Side-chain replacements in a nanobody against a DnaA N-terminal domain-containing protein

A tryptophan on one of the target's helices offers its broad indole ring to the binder, with other aromatic residues and several charged side chains nearby. The target is a DnaA N-terminal domain-containing protein from Bacillaceae, and the binder is a nanobody (VHH). All structures here are computed, and computation rather than measurement decides whether a replacement strengthens binding, weakens it or leaves it alone.

Target sequence: MEQWKQVLHLISERISKPSFETWLKNTTAEIKDDVVIVKTKNEFQADWLEERYKTMMIETIKEVTGHTMEVEITGQTIQKNMEFQSSKELPKSAFDELKGLILAQQKKIQELEDRIARLEQK

Starting nanobody: QVQLQESGGGLVQAGGSLRLSCAASGSISVPKFMGWYRQAPGKQREFVAISFRGRTLYAGSVKGRFTISRDNAKNTVYLQMNSLEPEDTAVYYCNVFEGPDEYWGQGTQVTVSA

Backbone model:
Amino acid sequence: MEQWKQVLHLISERISKPSFETWLKNTTAEIKDDVVIVKTKNEFQADWLEERYKTMMIETIKEVTGHTMEVEITGQTIQKNMEFQSSKELPKSAFDELKGLILAQQKKIQELEDRIARLEQK
Amino acid sequence: QVQLQESGGGLVQAGGSLRLSCAASGSISVPKFMGWYRQAPGKQREFVAISFRGRTLYAGSVKGRFTISRDNAKNTVYLQMNSLEPEDTAVYYCNVFEGPDEYWGQGTQVTVSA
Repeated sequence: MEQWKQVLHLISERISKPSFETWLKNTTAEIKDDVVIVKTKNEFQADWLEERYKTMMIETIKEVTGHTMEVEITGQTIQKNMEFQSSKELPKSAFDELKGLILAQQKKIQELEDRIARLEQK
Repeated sequence: QVQLQESGGGLVQAGGSLRLSCAASGSISVPKFMGWYRQAPGKQREFVAISFRGRTLYAGSVKGRFTISRDNAKNTVYLQMNSLEPEDTAVYYCNVFEGPDEYWGQGTQVTVSA
């Protein structure tokens, strides 16, 4: 998104150059339904930007676009790790089986977390 | 105002080790964000490692050789540098965030001879 380049330029004038180049320079962003979706290299970077720079992003986006928009920040590391492991050591059928097991375990974990949250409210 | 005091730099032969320290003072809380950058002659300051919320991240060029750690009781961050190479020669800077503010140390020289 071309406006994102202008947002990054303004942020680069407001923070240290090493921090900008480490955490912000290589981000991309898309606008969807008044939400700016900022994409990062990994989840650590996303958590860092959320804690450190999200407010500045919102303010700077308003300066560039004239509109207050929400910002969502997302990383990509989990997908890369899964593809790396599957391509290195497993045949496709074993990979599909493992992927199914992982998704089933993730669903069970979410259900248990939901149950714990309901119990803690009581 | 936060002040950062770095130590542990010096001259070492390739394959050797150094441990850098950075103590933060003047802060009223334990900094959540502590890390290290470095600047080689004629180059821009670049990321080395960061400790954030119990997690760590390393630059690819140092992963497996460098280890960041911290002592929250002393407000101190450490960088253990093993298997040093001449390309690691740089001024190493401590970087800390306290609230909205970013702080840098004055730097400590690390020189790795062949």

Residues are numbered sequentially along each chain, without an antibody numbering scheme. In the starting model, the binder's CDR2 loop lies against the target's Trp23, Phe44 and Trp48, CDR3 reaches the target's Arg52, and framework residues cover the target's Pro18. Each candidate is built from the running best and compared with it.

1. The first candidate changes arginine 55 to glycine in CDR2, where the arginine rests on the target's Phe44 and forms a salt bridge with Asp47. The replacement is expected to hurt, and the starting design remains the running best. No reliable binding arrangement emerges. Glycine supplies neither charge nor a side chain to pack, which probably accounts for the loss.

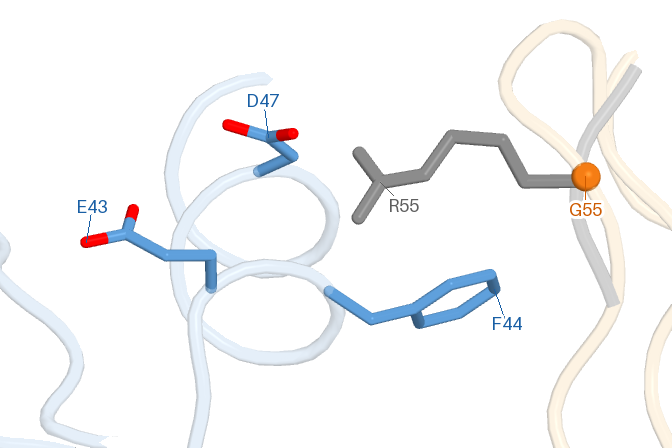
Arginine 55 to glycine, laid onto the earlier pose near target Glu43, Phe44 and Asp47, with the old side chain gray, the new residue orange and target residues blue. In every panel, a dashed line is a polar contact in that particular model; a bond that most other predictions lack is treated as absent in the text.

2. In CDR3, the replacement of phenylalanine 97 to histidine alters a ring that lies against the target's Trp48 and Arg52. This candidate is predicted to bind more tightly and becomes the running best. His97 stays on Trp48 and adds a hydrogen bond to Arg52, although the binder moves and its Tyr37 loses a hydrogen bond to the target's Thr22. A compact, polar ring seems well suited to a position between an indole and a guanidinium group.

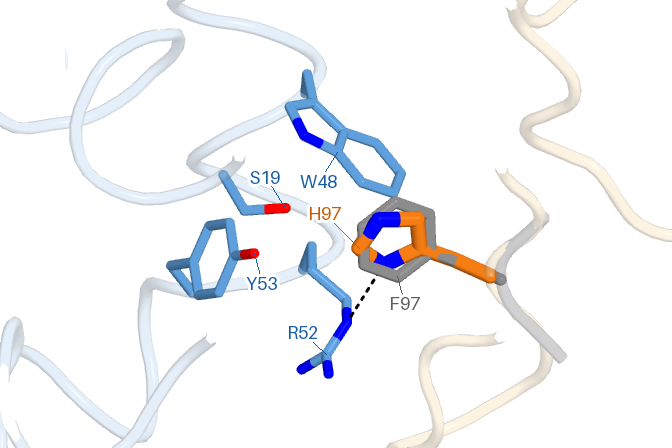
Phenylalanine 97 to histidine, with the old binder laid onto the new pose, near target Ser19, Trp48, Arg52 and Tyr53.

3. The same position next goes from histidine 97 to tyrosine, replacing the ring that touches the target's Trp48 and hydrogen-bonds to Arg52. The change is computed to be strongly unfavorable, so His97 stays. The model cannot place this binder with confidence. Tyrosine is longer than both histidine and phenylalanine, and its hydroxyl may find no room.

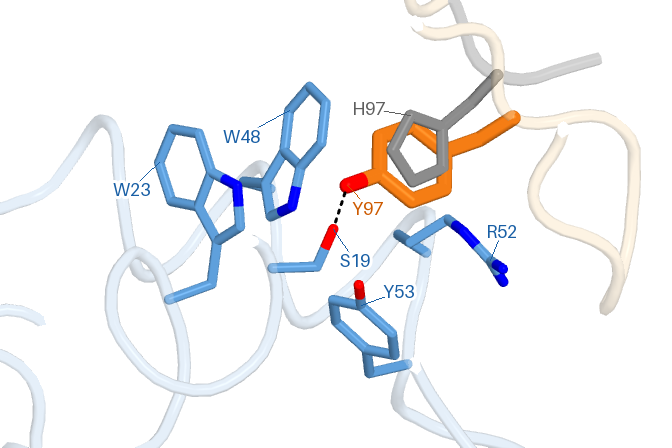
Histidine 97 to tyrosine, near target Ser19, Trp23, Trp48, Arg52 and Tyr53.

4. In CDR1, a change of phenylalanine 33 to tyrosine adds a hydroxyl to a ring resting on the target's Trp48. Predicted binding is about the same, and Phe33 is retained. The binder settles differently, but Tyr33 still meets Trp48, and its hydroxyl apparently gains no partner.

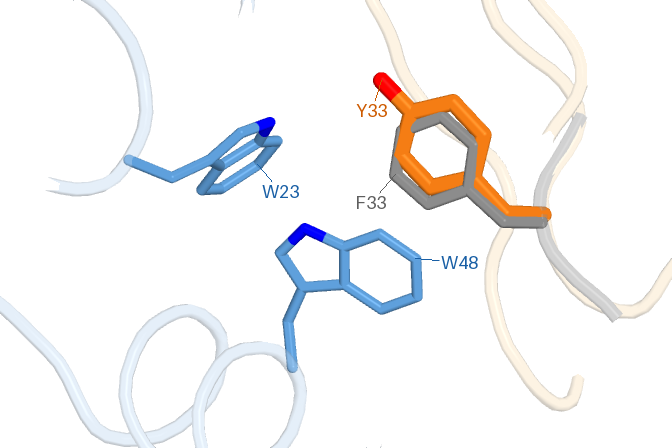
Phenylalanine 33 to tyrosine, near target Trp23 and Trp48.

5. This candidate converts phenylalanine 52 to lysine in CDR2, where the ring lies across the target's Phe44, Asp47, Trp48 and Glu51. It is inferior by the score and is set aside. In an altered pose, Lys52 contacts only Glu51, forming a salt bridge, while the binder's Tyr37 regains its bond to Thr22. An exposed ion pair is probably poor compensation for the lost aromatic packing.

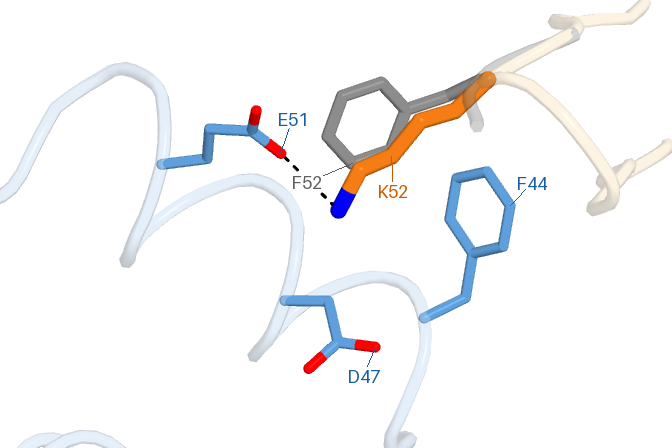
Phenylalanine 52 to lysine, with the old binder laid onto the new pose, near target Phe44, Asp47 and Glu51.

6. Changing valine 30 to isoleucine enlarges a CDR1 residue with no persistent target contact. The computed effect is neutral, and the running best stands. Although the pose moves, Ile30 also has no regular partner, so the extra carbon likely contributes little.

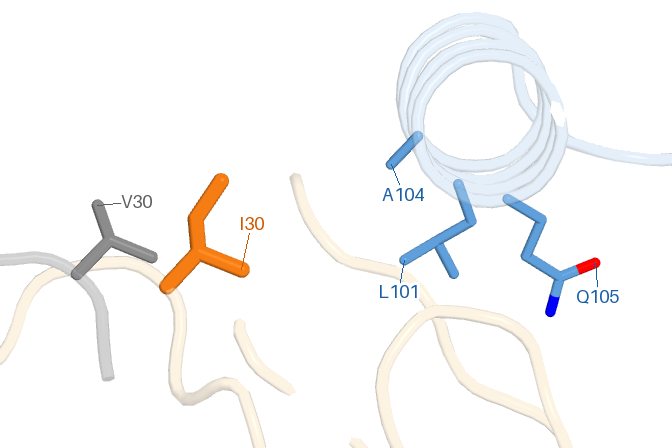
Valine 30 to isoleucine, with target Leu101, Ala104 and Gln105.

7. Here isoleucine 28 to glutamate in CDR1 accompanies isoleucine 50 to methionine in CDR2. Ile28 has no lasting contact, while Ile50 sits against the target's Trp23 and Phe44. The pair is expected to make little difference and is not adopted. Glu28 remains unengaged, and Met50 also reaches Trp48. As the binder repositions, its Tyr37 switches its hydrogen bond from Trp23 to Thr22. The aromatic cluster appears to accept either hydrophobic side chain.

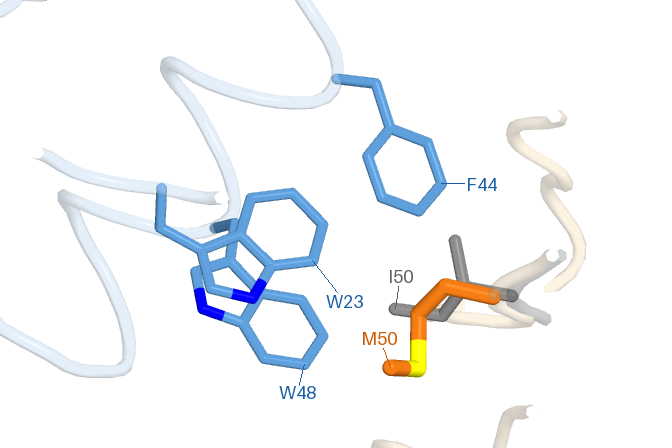
Isoleucine 50 to methionine, near target Trp23, Phe44 and Trp48.

8. The next candidate combines serine 29 to histidine in CDR1 with threonine 56 to serine in CDR2. Ser29 has no stable partner, and Thr56 only grazes the target's Phe44. The candidate is level with the running best by the score, so neither replacement is kept. Both new residues are as peripheral as the old ones, and a restored bond from the binder's Tyr37 to Thr22 brings no evident gain.

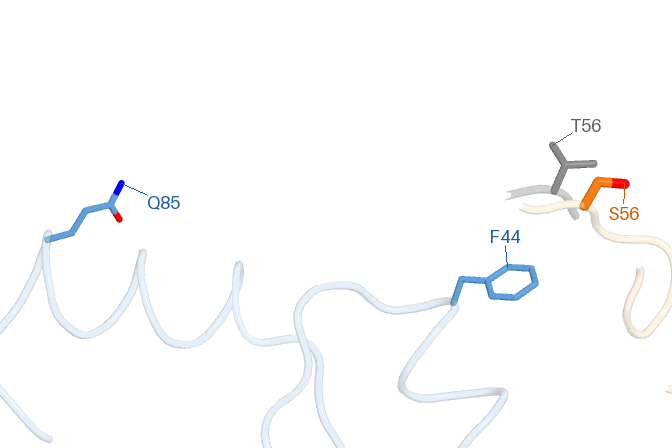
Threonine 56 to serine, near target Phe44 and Gln85.

9. A replacement of threonine 56 to tyrosine puts a large ring where the binder merely brushes the target's Phe44. It is expected to help, and it joins the running best. Tyr56 packs against and hydrogen-bonds to Glu97, on a helix much further along the target chain, while the binder's Arg55 adds packing on Asp47. The longer side chain plausibly extends the interface to a surface that threonine cannot reach.

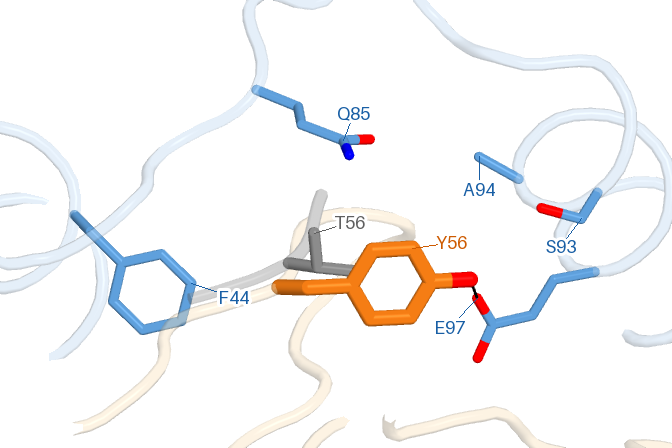
Threonine 56 to tyrosine, near target Phe44, Gln85, Ser93, Ala94 and Glu97.

10. Changing arginine 55 to lysine preserves the charge of a residue that lies on the target's Phe44 and Asp47 and forms a salt bridge with the latter. The computed result is favorable, and Lys55 is carried forward. It keeps the Phe44 contact and the salt bridge but no longer packs on Asp47. Together with the glycine result, this suggests a need for a long, positive side chain, though the contacts do not explain lysine's advantage.

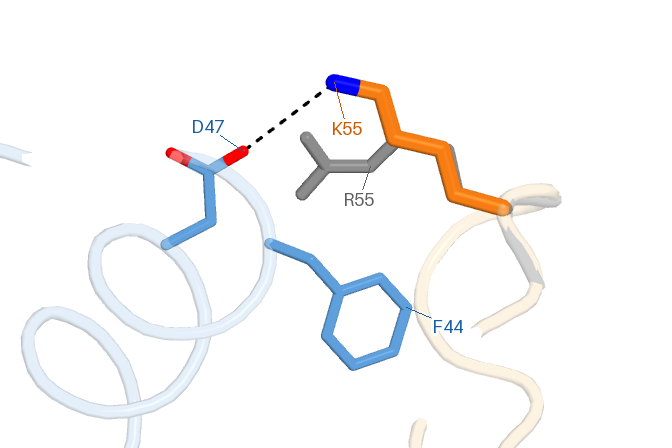
Arginine 55 to lysine, with the old binder laid onto the new pose, near target Phe44 and Asp47.

11. This candidate pairs phenylalanine 33 to glycine in CDR1 with aspartate 101 to threonine in CDR3. Phe33 now rests on the target's Trp23 and Trp48, while Asp101 just skims Arg52. Tighter binding is predicted, and both replacements enter the running best. Gly33 scarcely reaches Trp48, and Thr101 stays marginal to Arg52. The binder reseats, with its Lys32 packing on Glu51, its Phe47 on Trp23, and its Tyr37 bonding to Thr22 instead of Trp23. Removing the ring may let neighbors fit more closely, but neither replacement can be credited alone.

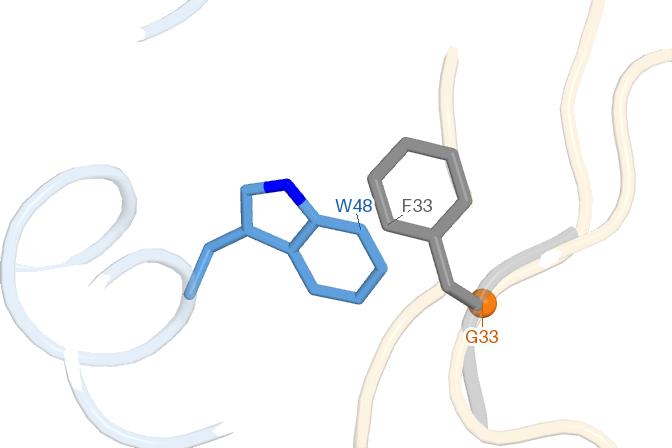
Phenylalanine 33 to glycine, with the old binder laid onto the new pose, near target Trp48.

12. Within CDR2, serine 51 to asparagine is combined with tyrosine 56 to phenylalanine. Both original residues hydrogen-bond to the target's Glu97. The computation finds no appreciable change, and the running best is unaltered. Asn51 has no regular contact, and Phe56 leans on the target's Gln85 instead. Either that packing compensates, or the bonds to Glu97 contribute little.

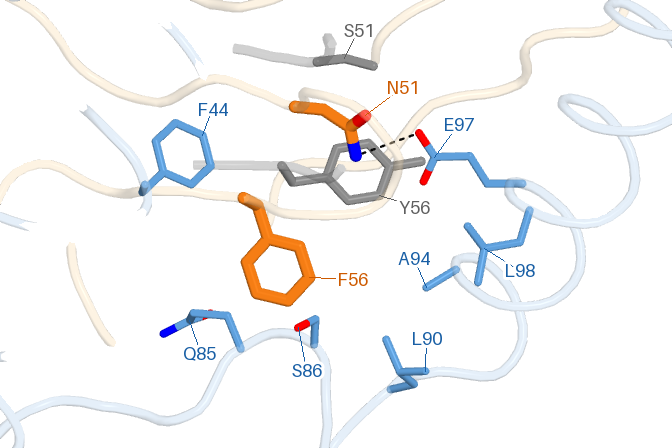
Tyrosine 56 to phenylalanine and serine 51 to asparagine, with target Phe44, Gln85, Ser86, Leu90, Ala94, Glu97 and Leu98.

13. Another CDR2 pairing changes isoleucine 50 to leucine and tyrosine 56 to alanine. Ile50 touches the target's Trp23, Phe44 and Trp48, and Tyr56 bonds to Glu97. Binding is expected to be similar, and the pair is not retained. Leu50 preserves the aromatic contacts, while Ala56 lightly touches Phe44, Gln85 and Ser86. New hydrogen bonds, from the binder's Tyr37 to Trp23 and its Glu102 to the backbone of Ser16, may offset the missing tyrosine.

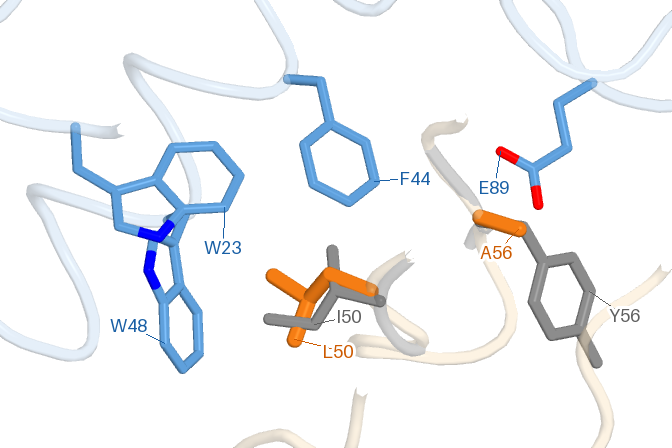
Isoleucine 50 to leucine and tyrosine 56 to alanine, with the old binder laid onto the new pose, showing target Trp23, Phe44, Trp48 and Glu89.

14. The replacements here are phenylalanine 52 to isoleucine and tyrosine 56 to phenylalanine. Phe52 spans the target's Phe44, Asp47, Trp48 and Glu51, and Tyr56 bonds to Glu97. This candidate is predicted to bind more weakly and is dropped. Ile52 retains only Phe44 and Trp48, and Phe56 hardly meets Phe44, although the binder's Glu102 gains a bond to the Ser16 backbone. Since Phe56 is tolerated in candidate 12, position 52 is the likelier cause, though it is not isolated.

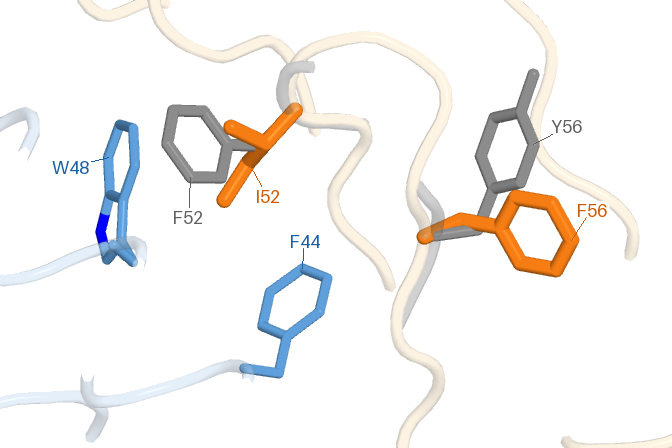
Phenylalanine 52 to isoleucine and tyrosine 56 to phenylalanine, with the old binder laid onto the new pose, showing target Phe44 and Trp48.

15. Phenylalanine 52 to leucine and tyrosine 56 to tryptophan alter the same residues, the ring covering the target's Phe44, Asp47, Trp48 and Glu51 and the hydrogen-bond donor to Glu97. The combination is far inferior by the score, leaving the running best in place. The pose changes, Leu52 loses Glu51, and Trp56 only grazes Phe44, while the binder's Glu102 again bonds to the Ser16 backbone. The missing ring at 52, the added bulk at 56, or both could be responsible.

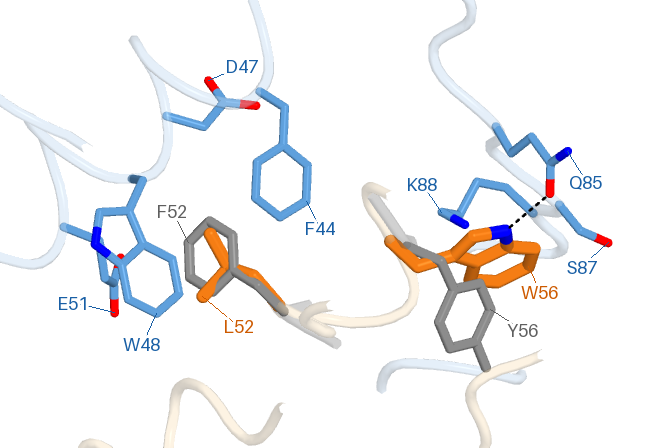
Phenylalanine 52 to leucine and tyrosine 56 to tryptophan, with the old binder laid onto the new pose, showing target Phe44, Asp47, Trp48, Glu51, Gln85, Ser87 and Lys88.

16. In CDR1, a change of lysine 32 to histidine replaces a side chain that lies against the target's Glu51 and forms a salt bridge with it. The replacement is expected to hurt greatly, so Lys32 stays. His32 holds no lasting contact, the binder shifts, and its Phe47 leaves the target's Trp23. Shorter and mostly uncharged, histidine probably cannot maintain an ion pair that helps orient the binder.

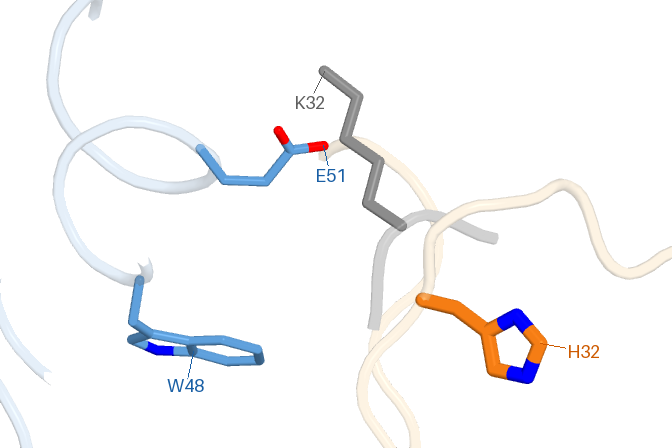
Lysine 32 to histidine, near target Trp48 and Glu51.

The best design overall is candidate 11, which carries Gly33, Lys55, Tyr56, His97 and Thr101. It is predicted to bind much more tightly than the starting nanobody, and its interface is modelled with confidence.

Final nanobody: QVQLQESGGGLVQAGGSLRLSCAASGSISVPKGMGWYRQAPGKQREFVAISFRGKYLYAGSVKGRFTISRDNAKNTVYLQMNSLEPEDTAVYYCNVHEGPTEYWGQGTQVTVSA

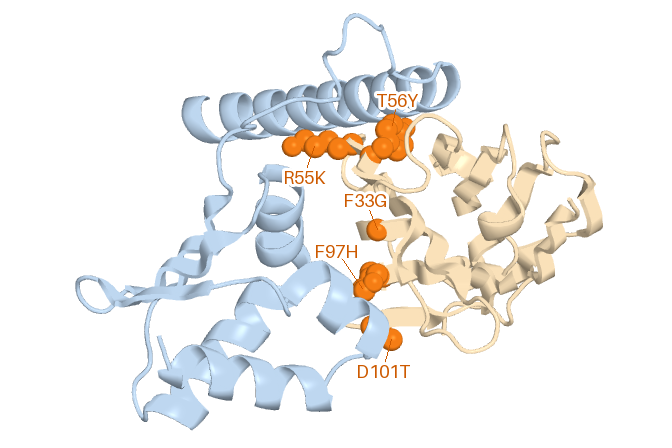
The whole final complex, with the target pale blue, the binder pale orange and the side chains that differ from the start as orange spheres.

The predictions favor a binder that covers the target's Trp23, Phe44 and Trp48 with hydrophobic side chains: phenylalanine at 52, an aliphatic residue at 50, and support from Phe47 and Leu57. Around this core they favor long, positive side chains, with the binder's Lys32 and Arg53 facing the target's Glu51 and its Lys55 facing Asp47. At binder position 97, histidine is preferred beside the target's Trp48 and Arg52. Framework Tyr37, Arg45 and Trp104 cover the target's Pro18 in the model, though none is varied.

Tyrosine at binder position 56 is favored over threonine, but its bond to the target's Glu97 appears dispensable, as does the ring at binder position 33. Changes at 28 to 30 show no computed benefit. The predictions argue against tyrosine at 97, glycine at 55 and histidine at 32, and against giving up the ring at 52, which is missing only in candidates expected to bind more weakly.